A binder for this site on bacterial ferredoxin III faced a mixed chemical problem: it had to cover aromatic and aliphatic side chains, satisfy exposed backbone groups and accommodate nearby positive charges. All structures and outcomes described here were computed rather than measured, so effects on binding are plausible estimates at best.

Target sequence: MSFVTFTTRNGTPWTPKYLTAIDQELCIGCGRCYKVCTMGVLKLMGTNEDGDMCDPFDDDDGEIERKVMTIDNAGNCIGCSSCNAVCGTNAQKHEALAA

Starting minibinder, 86 residues: SIDDLFDEILSEDDDDLVRELKSKAKELQSVYNRKKQQGLSSDKALAIKNILSTSKIVIDLEDDKARQIYINMMKKQIQFLIKQLQ

Predicted starting complex, target first:
């Protein structure tokens, strides 16, 4: 099994770790990862009291029970780990991608 | 160490692409030095270490397309971290 790997000029390998999952129980919806990711991988969603996903920007009266970050375009991820570095609740899983 | 990682990145030869990354790293270094005197949380120190370690690697990637993409993303990651620390 091999993984997507790059090499530095002196021959050192580097294997990017791609975003594969976000734990909705740990995620607090802070939006830090969304703001740092310019590849459009992430999408903020709201959940209501029934647990259904809803529009996070169409609720100023508290209908939204909580906000969570979701993975919208996983294929756009380049494995830079920027989103993982800014996540304060360790809600994300990042894994090497099979080549 | 974090100080060693800063020194390594800031000593890299400048080209247009690396120059902007080094500028952001220098800003981060200033914030880091102030915040560590005030007590820097282990989570924030780990975030700084991860960003610097990745930046050191991507500066030297031999694949020029990958190098450009990753350096640009690391510049944005450093800028975001600077804002979080202040």
């Amino acid at each position: 099994m091999s993984f997507v790997t790059f090499t530095t000029r002196n021959g050192t390998p580097w294997t990017p770790k791609y975003l594969t999952a976000i734990d909705q129980e740990l995620c607090i919806g802070c939006g830090r990862c969304y703001k740092v990711c310019t590849m459009g991988v992430l999408k903020l969603m709201g959940t209501n009291e029934d647990g259904d996903m809803c529009d996070p920007f169409d609720d100023d009266d508290g209908e939204i029970e909580r906000k969570v970050m979701t993975i919208d375009n996983a294929g756009n991820c380049i494995g830079c780990s920027s989103c993982n570095a800014v996540c304060g609740t360790n809600a994300q899983k990042h894994e090497a991608l099979a080549a | 160490s974090i100080d060693d990682l800063f020194d390594e990145i800031l000593s890299e030869d400048d080209d247009d692409l690396v120059r902007e990354l080094k500028s952001k790293a220098k800003e981060l270094q200033s914030v880091y030095n102030r915040k560590k005197q005030q007590g820097l949380s282990s989570d924030k120190a780990l975030a700084i270490k991860n960003i610097l370690s990745t930046s050191k690697i991507v500066i030297d990637l031999e694949d020029d397309k990958a190098r450009q993409i990753y350096i640009n993303m690391m510049k944005k990651q450093i800028q975001f971290l600077i804002k979080q620390l202040q």

In the starting model, binder Ile57 and Val58 on helix 3 and Leu61 in the following loop gathered around target Trp14. Binder Asp60 and Glu62 formed backbone-to-backbone hydrogen bonds with target Arg9 and Thr7, respectively. Binder helix 4 ran from target Phe6, past Ile78, to the target helix bearing Arg32, Lys35 and Val36. Each round made substitutions in the parent sequence, meaning the best binder up to that point.

Round 1 introduced p.Leu61Glu + p.Tyr70Phe + p.Met73Gln, and computed binding went down sharply. In the parent sequence, Leu61 lay against target Trp14, Met73 covered target Met39, Ile78 and Cys80, and Tyr70 contacted target Phe6, Trp14 and Ile78 while hydrogen bonding to the Ile78 backbone. The variant could not be placed reliably. Adding polarity to nonpolar contacts and removing the tyrosine hydroxyl were both plausible causes.

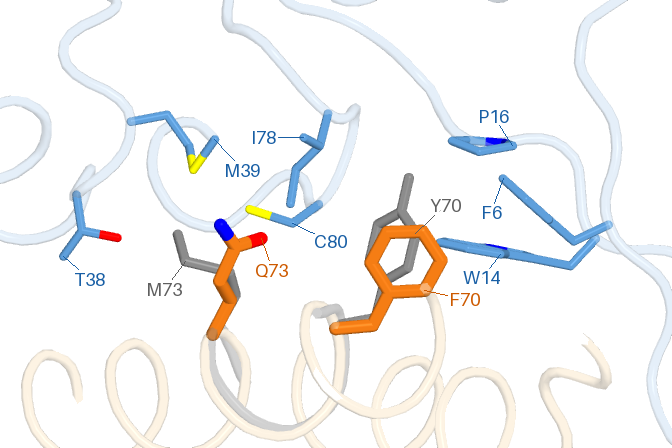
Binder p.Tyr70Phe + p.Met73Gln are overlaid on the parent pose, with old side chains in gray, new ones in orange, and target residues including Phe6, Trp14, Met39 and Ile78 in blue. In every panel, a dashed line is a polar contact in that particular model; the text goes by what most predictions agree on, which may be fewer bonds.

In round 2, p.Thr54Ile + p.Glu62Arg + p.Tyr70Thr scored far below the parent sequence. Binder Thr54 had only grazed target Trp14 and Cys80, whereas Glu62 had rested on target Thr7 and Arg9. No dependable binding mode emerged. Losing the ring at position 70 or bringing an arginine near target Arg9 may have been responsible, but the effects could not be separated.

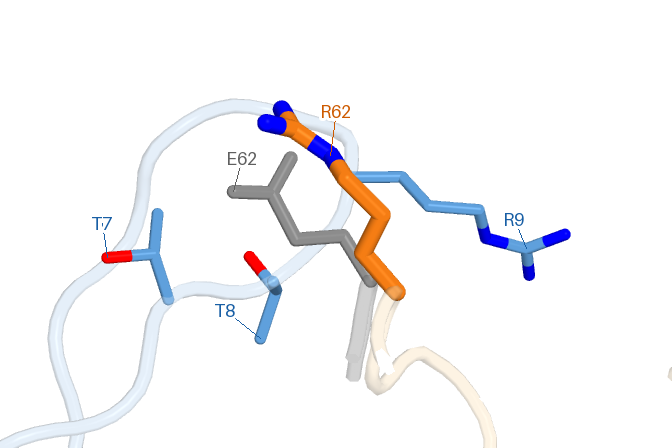
Binder p.Glu62Arg is overlaid on the parent pose beside target Thr7, Thr8 and Arg9.

Round 3 tested p.Leu61Tyr alone, with a strongly negative predicted effect. The loop leucine had contacted target Trp14, and with tyrosine the binder's position became uncertain. This spot presumably suited a compact nonpolar side chain better than a larger ring with a polar tip.

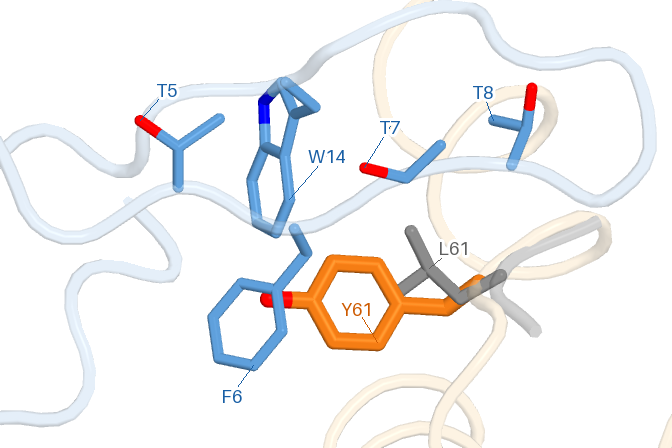
Binder p.Leu61Tyr is superimposed on the parent pose near target Phe6, Thr7, Thr8 and Trp14.

Round 4 combined p.Leu46Ala + p.Phe80Asn + p.Gln84Leu, and the modelled interface improved. On helix 4, Phe80 had leaned on target Arg32, Lys35 and Val36; Asn80 kept the latter two contacts and added a hydrogen bond to the Lys35 backbone. Leu84 settled against target Arg32 and Val86, where glutamine had scarcely reached Arg32. Position 46 had no consistent contact in either form. Elsewhere, binder Ala47 met target Val86, Ile51 met target Ser82, and Arg67 came near the similarly charged target Arg9. The new hydrogen bond and wider packing probably contributed, and all three substitutions were carried forward.

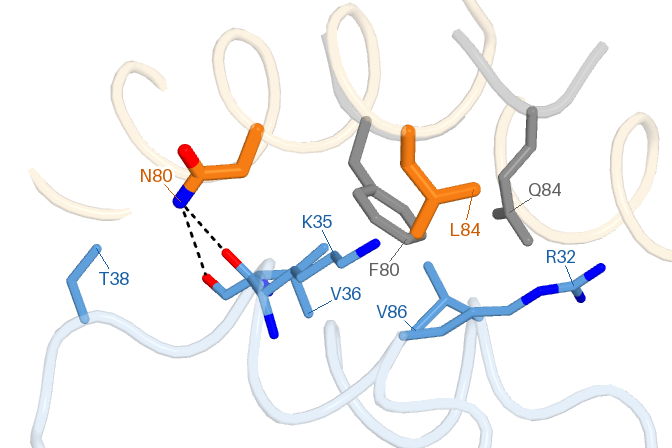
Binder p.Phe80Asn + p.Gln84Leu are shown with target Arg32, Lys35, Val36 and Val86.

With p.Thr54Tyr in round 5, computed binding fell steeply. Unlike the marginally engaged threonine on helix 3, tyrosine pressed against target Trp14, Gly79 and Cys80 and hydrogen bonded to the backbone from Ile78 to Cys80. Binder Asn50 also bonded to the backbone of target Ser81, but Gln77 lost its bond to the target Val36 backbone and its packing against Ser82. The ring may have gained local contacts at the cost of unseating helix 4.

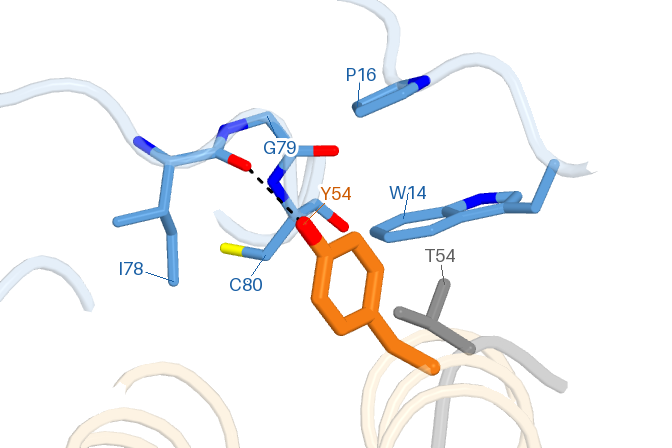
Binder p.Thr54Tyr is shown with target Trp14, Ile78, Gly79 and Cys80.

The round 6 set, p.Gln77Asn + p.Gln79Asp + p.Leu81Met, was expected to reduce affinity. The shorter Asn77 hydrogen bonded to target Ser82, whereas glutamine had reached the Val36 backbone. Met81 kept leucine's faint contact with target Val86 but not that with Val36, and position 79 stayed out of the interface. Binder Ile51 and Leu84 also parted from target Ser82 and Arg32, respectively, suggesting a looser fit.

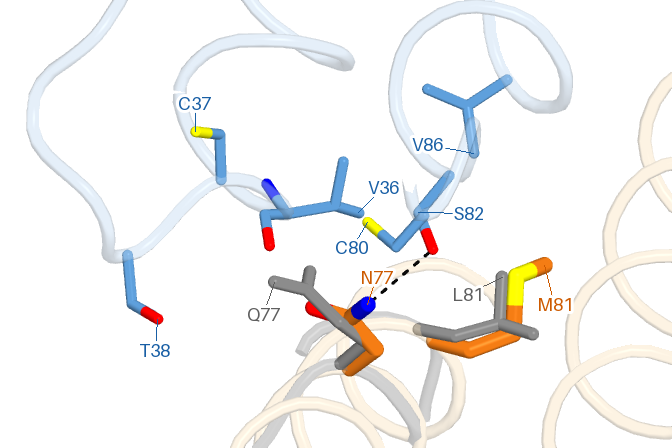
Binder p.Gln77Asn + p.Leu81Met appear with target Val36, Thr38, Ser82 and Val86.

In round 7, p.Glu62Ala + p.Arg67Tyr + p.Asn80Val had a negative predicted effect. Ala62 preserved the backbone bond to target Thr7 but lost the packing there, and Val80 stayed against target Lys35 and Val36 without asparagine's hydrogen bond. Tyr67 removed a positive charge near target Arg9 and only brushed that residue. Any relief of repulsion was apparently outweighed by the losses.

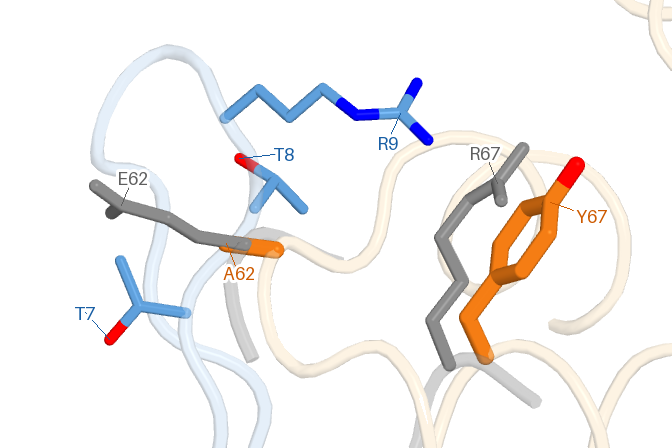
Binder p.Glu62Ala + p.Arg67Tyr are drawn with target Thr7, Thr8 and Arg9.

Round 8 paired p.Glu62Lys + p.Asn80Ala and left computed binding essentially unchanged, so the parent sequence was retained. Lys62 kept the backbone bond to target Thr7 and contact with Arg9, while Ala80 touched only target Val36. New hydrogen bonds from binder Asn50 to the target Ser81 backbone and from binder Gln77 to target Thr38 may have offset the lost Lys35 bond. A negative charge at position 62 thus appeared dispensable.

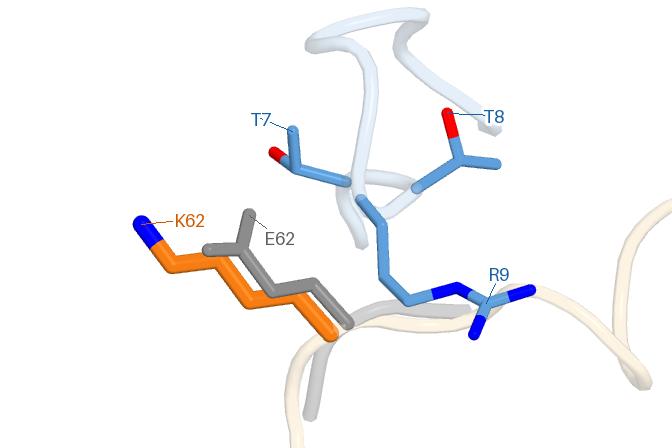
Binder p.Glu62Lys is shown beside target Thr7, Thr8 and Arg9.

In round 9, p.Ile69Tyr scored about level with the parent sequence and was not adopted. On helix 4, tyrosine turned a glancing contact with target Ile78 into full packing. However, binder Met73 left target Cys80 and Gln77 lost its bond to the target Val36 backbone, so the changes may have cancelled.

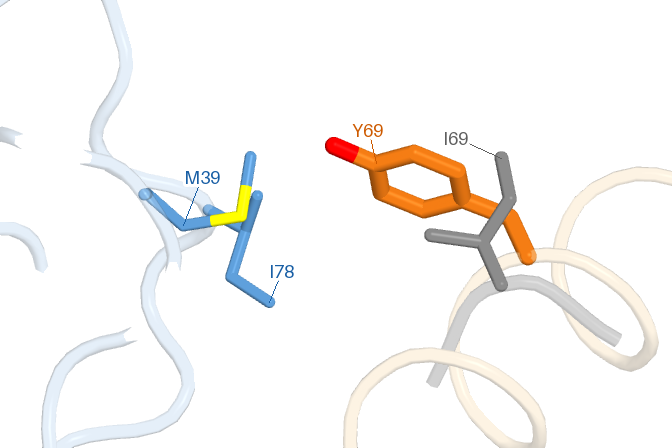
Binder p.Ile69Tyr is shown with target Met39 and Ile78.

Round 10 introduced p.Asp3Glu + p.Lys75Thr, and computed binding went up. Neither position 3 on helix 1 nor position 75 on helix 4 engaged the target consistently, before or after, and binder Met73 lost contact with target Cys80. The contacts did not explain the gain. Both substitutions entered the parent sequence.

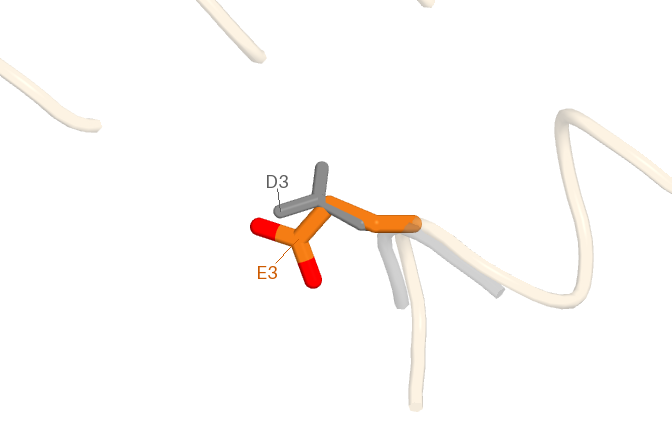
Binder p.Asp3Glu is shown with no target residue near enough to be drawn.

With p.Leu84Ala in round 11, the modelled interface deteriorated. Leucine had lain against target Arg32 and Lys35, whereas alanine hardly reached Lys35. Further away, the salt bridge from binder Asp60 to target Arg9 and the contact of Leu61 with target Trp14 disappeared. Arginine and lysine have long hydrocarbon stems, and covering them with leucine probably helped anchor the end of helix 4.

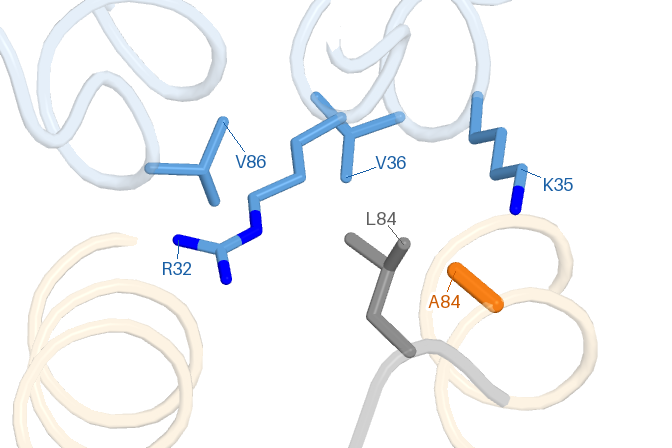
Binder p.Leu84Ala appears with target Arg32, Lys35, Val36 and Val86.

Round 12 tested p.Gln77Glu, and the predicted effect was positive. Glutamine had rested against target Val36 and Ser82; glutamate kept the Val36 contact and hydrogen bonded to Ser82. Binder Ile51, Leu61 and Met73 gained contacts with target Ala85, Phe6 and Cys80, respectively, although binder Ala47 and Asn50 left Ala85 and Asn80 stopped packing against target Lys35. Glutamate offers the reach of glutamine with a stronger hydrogen bond acceptor, which plausibly suited the serine hydroxyl. The substitution was carried forward.

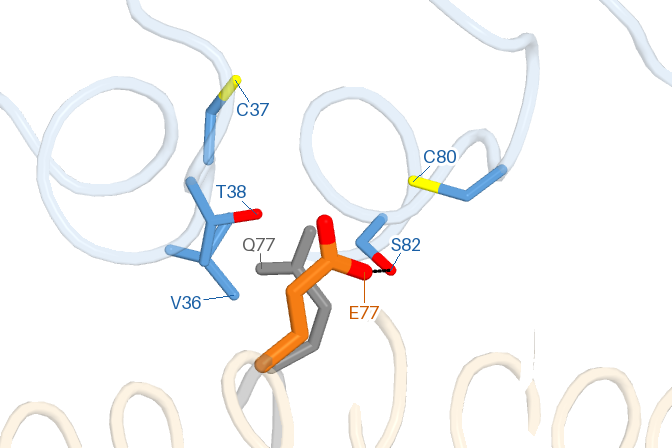
Binder p.Gln77Glu is shown with target Val36, Thr38, Cys80 and Ser82.

In round 13, p.Val58Ala + p.Asp60Tyr + p.Tyr70Trp was expected to reduce affinity greatly. Binder Val58 and Tyr70 had both contacted target Trp14, and Asp60 had lain along target Thr8 and Arg9. The variant yielded no trustworthy complex. Trimming one side chain while enlarging two others may have spoiled the fit around the target strands.

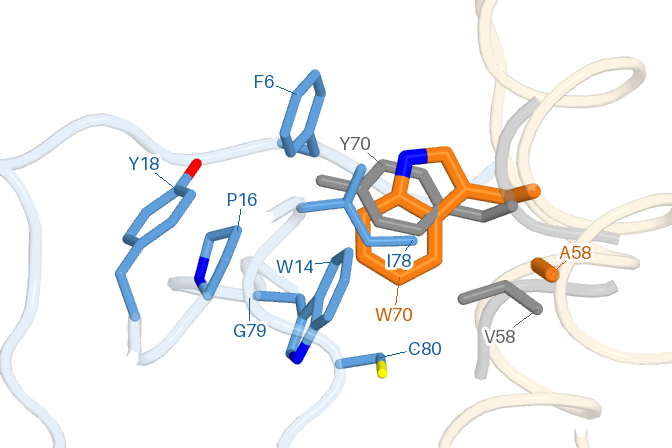
Binder p.Val58Ala + p.Tyr70Trp are overlaid on the parent pose with target Phe6, Trp14, Pro16 and Ile78.

Round 14 made p.Ile51Thr + p.Glu62Leu, which scored far below the parent sequence. On helix 3, Thr51 gave up isoleucine's contacts with target Ser82 and Ala85. Leu62 maintained the backbone bond and packing at target Thr7 and Arg9 and added Thr8, while binder Leu61 left target Phe6 and Glu77 left target Val36. Lost nonpolar bulk at position 51 was a reasonable explanation, though it was not tested alone.

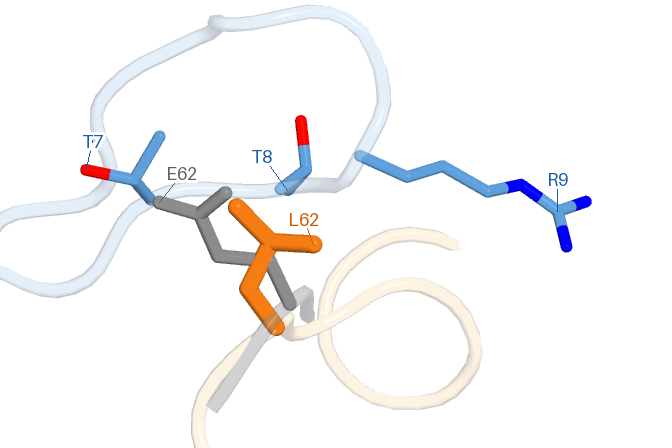
Binder p.Glu62Leu is drawn beside target Thr7, Thr8 and Arg9.

With p.Glu62Tyr + p.Glu77Asn + p.Leu81Met in round 15, the modelled interface deteriorated severely. Tyr62 and Asn77 retained the hydrogen bonds to target Thr7 and Ser82, but packing against Thr7 and Val36 was lost, and Met81 only skimmed target Val86. The contacts that binder Ile51, Leu61 and Met73 had gained in round 12 also vanished. Preserved hydrogen bonds seemed insufficient without the surrounding packing.

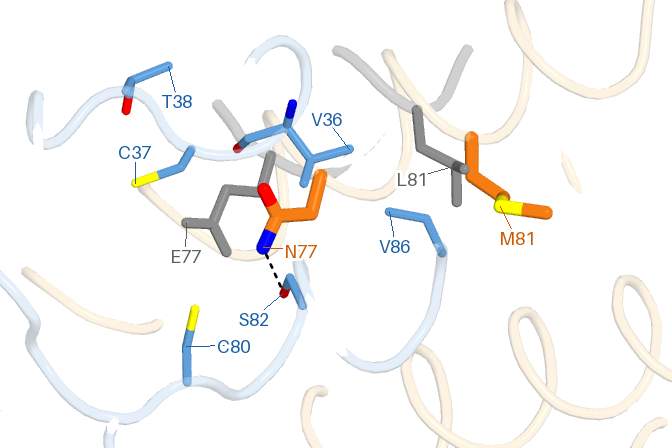
Binder p.Glu77Asn + p.Leu81Met are shown with target Val36, Thr38, Ser82 and Val86.

Round 16 combined p.Leu61Tyr + p.Glu62Ala + p.Asn80Ile, and computed binding dropped sharply. Binder Leu61 had bridged target Phe6 and Trp14, Glu62 had paired with target Thr7, and Asn80 had bonded to the backbone of target Lys35 and Val36. As in round 3, no reliable placement was found, so Tyr61 alone might have accounted for the result.

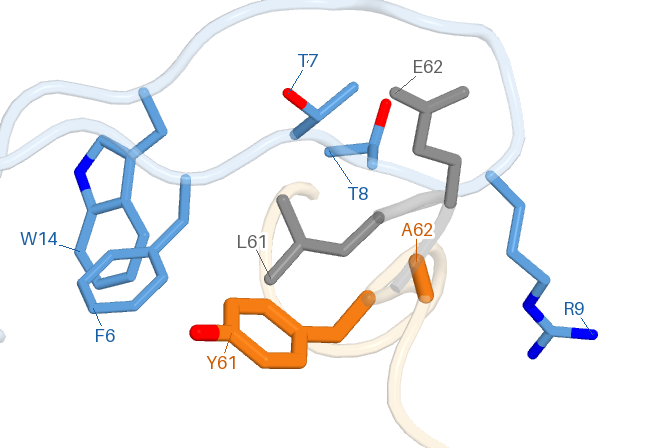
Binder p.Leu61Tyr + p.Glu62Ala are superimposed on the parent pose near target Phe6, Thr7, Arg9 and Trp14.

Round 17 repeated p.Ile69Tyr in the updated parent sequence, and the predicted effect was negative. Tyrosine again made fuller contact with target Ile78 while binder Met73 lost target Cys80. This time, target Ala85 also exchanged binder Ile51 for Ala47 and Asn50. A previously neutral substitution may have become costly by disturbing the arrangement that came with Glu77.

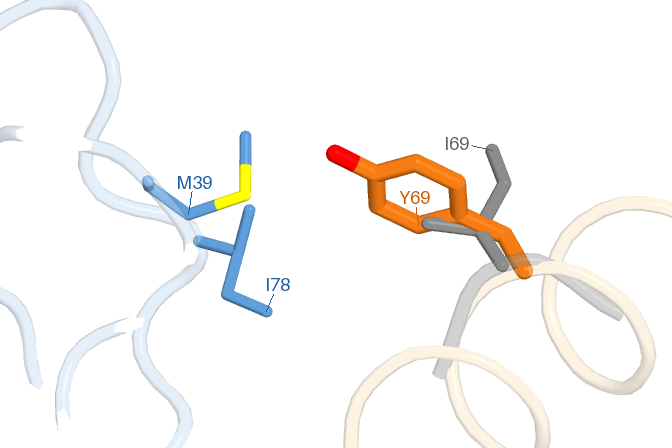
Binder p.Ile69Tyr appears next to target Met39 and Ile78.

In round 18, p.Asn80Phe + p.Leu84Arg was expected to reduce affinity substantially. Phe80 still touched target Val36 but lacked asparagine's hydrogen bonds to the Lys35 and Val36 backbone. Arg84 replaced leucine's packing against target Arg32 with a nearby positive charge. Both the missing bonds and electrostatic repulsion probably contributed.

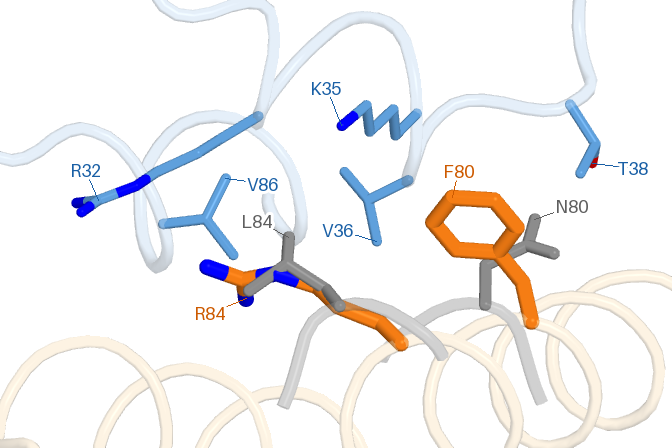
Binder p.Asn80Phe + p.Leu84Arg are drawn with target Arg32, Lys35, Val36 and Val86.

Round 19 tested p.Leu81Met alone, and it scored far below the parent sequence. Leucine had lightly touched target Val36 and Val86, and methionine brushed only Val86. Despite some new contacts elsewhere, binder Ile51 lost target Ser82 and Ala85, and Glu77 lost target Val36. The branched leucine may have held these neighbours in place, and its replacement could also have contributed in rounds 6 and 15.

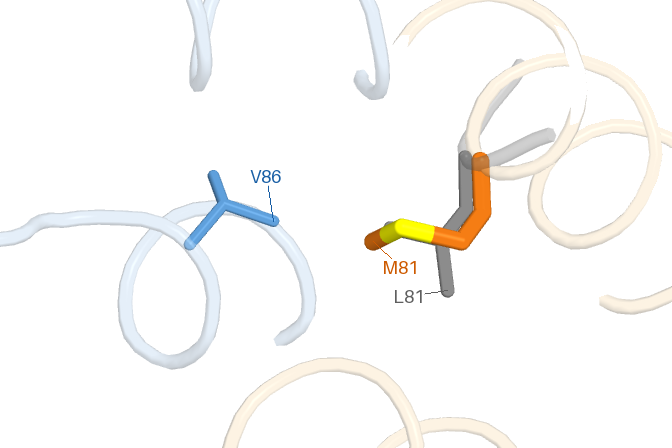
Binder p.Leu81Met is shown with target Val86.

The best design overall was the product of round 12, carrying p.Asp3Glu + p.Leu46Ala + p.Lys75Thr + p.Gln77Glu + p.Phe80Asn + p.Gln84Leu. Its computed binding was far above that of the starting design, and its interface was predicted with confidence.

Final sequence: SIEDLFDEILSEDDDDLVRELKSKAKELQSVYNRKKQQGLSSDKAAAIKNILSTSKIVIDLEDDKARQIYINMMTKEIQNLIKLLQ

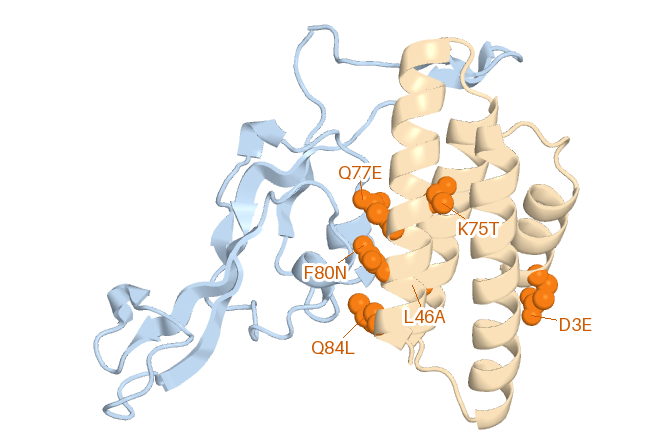
The whole final complex is shown with the target in pale blue, the binder in pale orange and side chains that differ from the start as orange spheres.

Taken together, the predictions favored a close-fitting, largely nonpolar cover for target Phe6, Trp14, Ile78 and Cys80, supplied by binder Ile57, Val58, Leu61, Ala66, Tyr70 and Met73, with Tyr70 also bonding to the target backbone. Alongside it, binder positions 60 and 62 paired with target Arg9 and Thr7 through main-chain atoms, and the Thr7 bond survived several different side chains. Against the target helices, the favored binder had glutamate at 77 for target Ser82, asparagine at 80 for the backbone of target Lys35 and Val36, and branched aliphatic residues at 51, 81 and 84, the last lying along target Arg32.

The predictions disfavored tyrosine at binder positions 54 and 61, methionine at 81, alanine at 84 and, in the best design, tyrosine at 69. Replacing Tyr70, placing threonine at 51, shortening residue 77 or putting arginine at 84 also appeared best avoided, although that evidence came only from combined substitutions. Larger side chains that added local contacts brought no predicted benefit when contacts elsewhere along helices 3 and 4 were lost in exchange.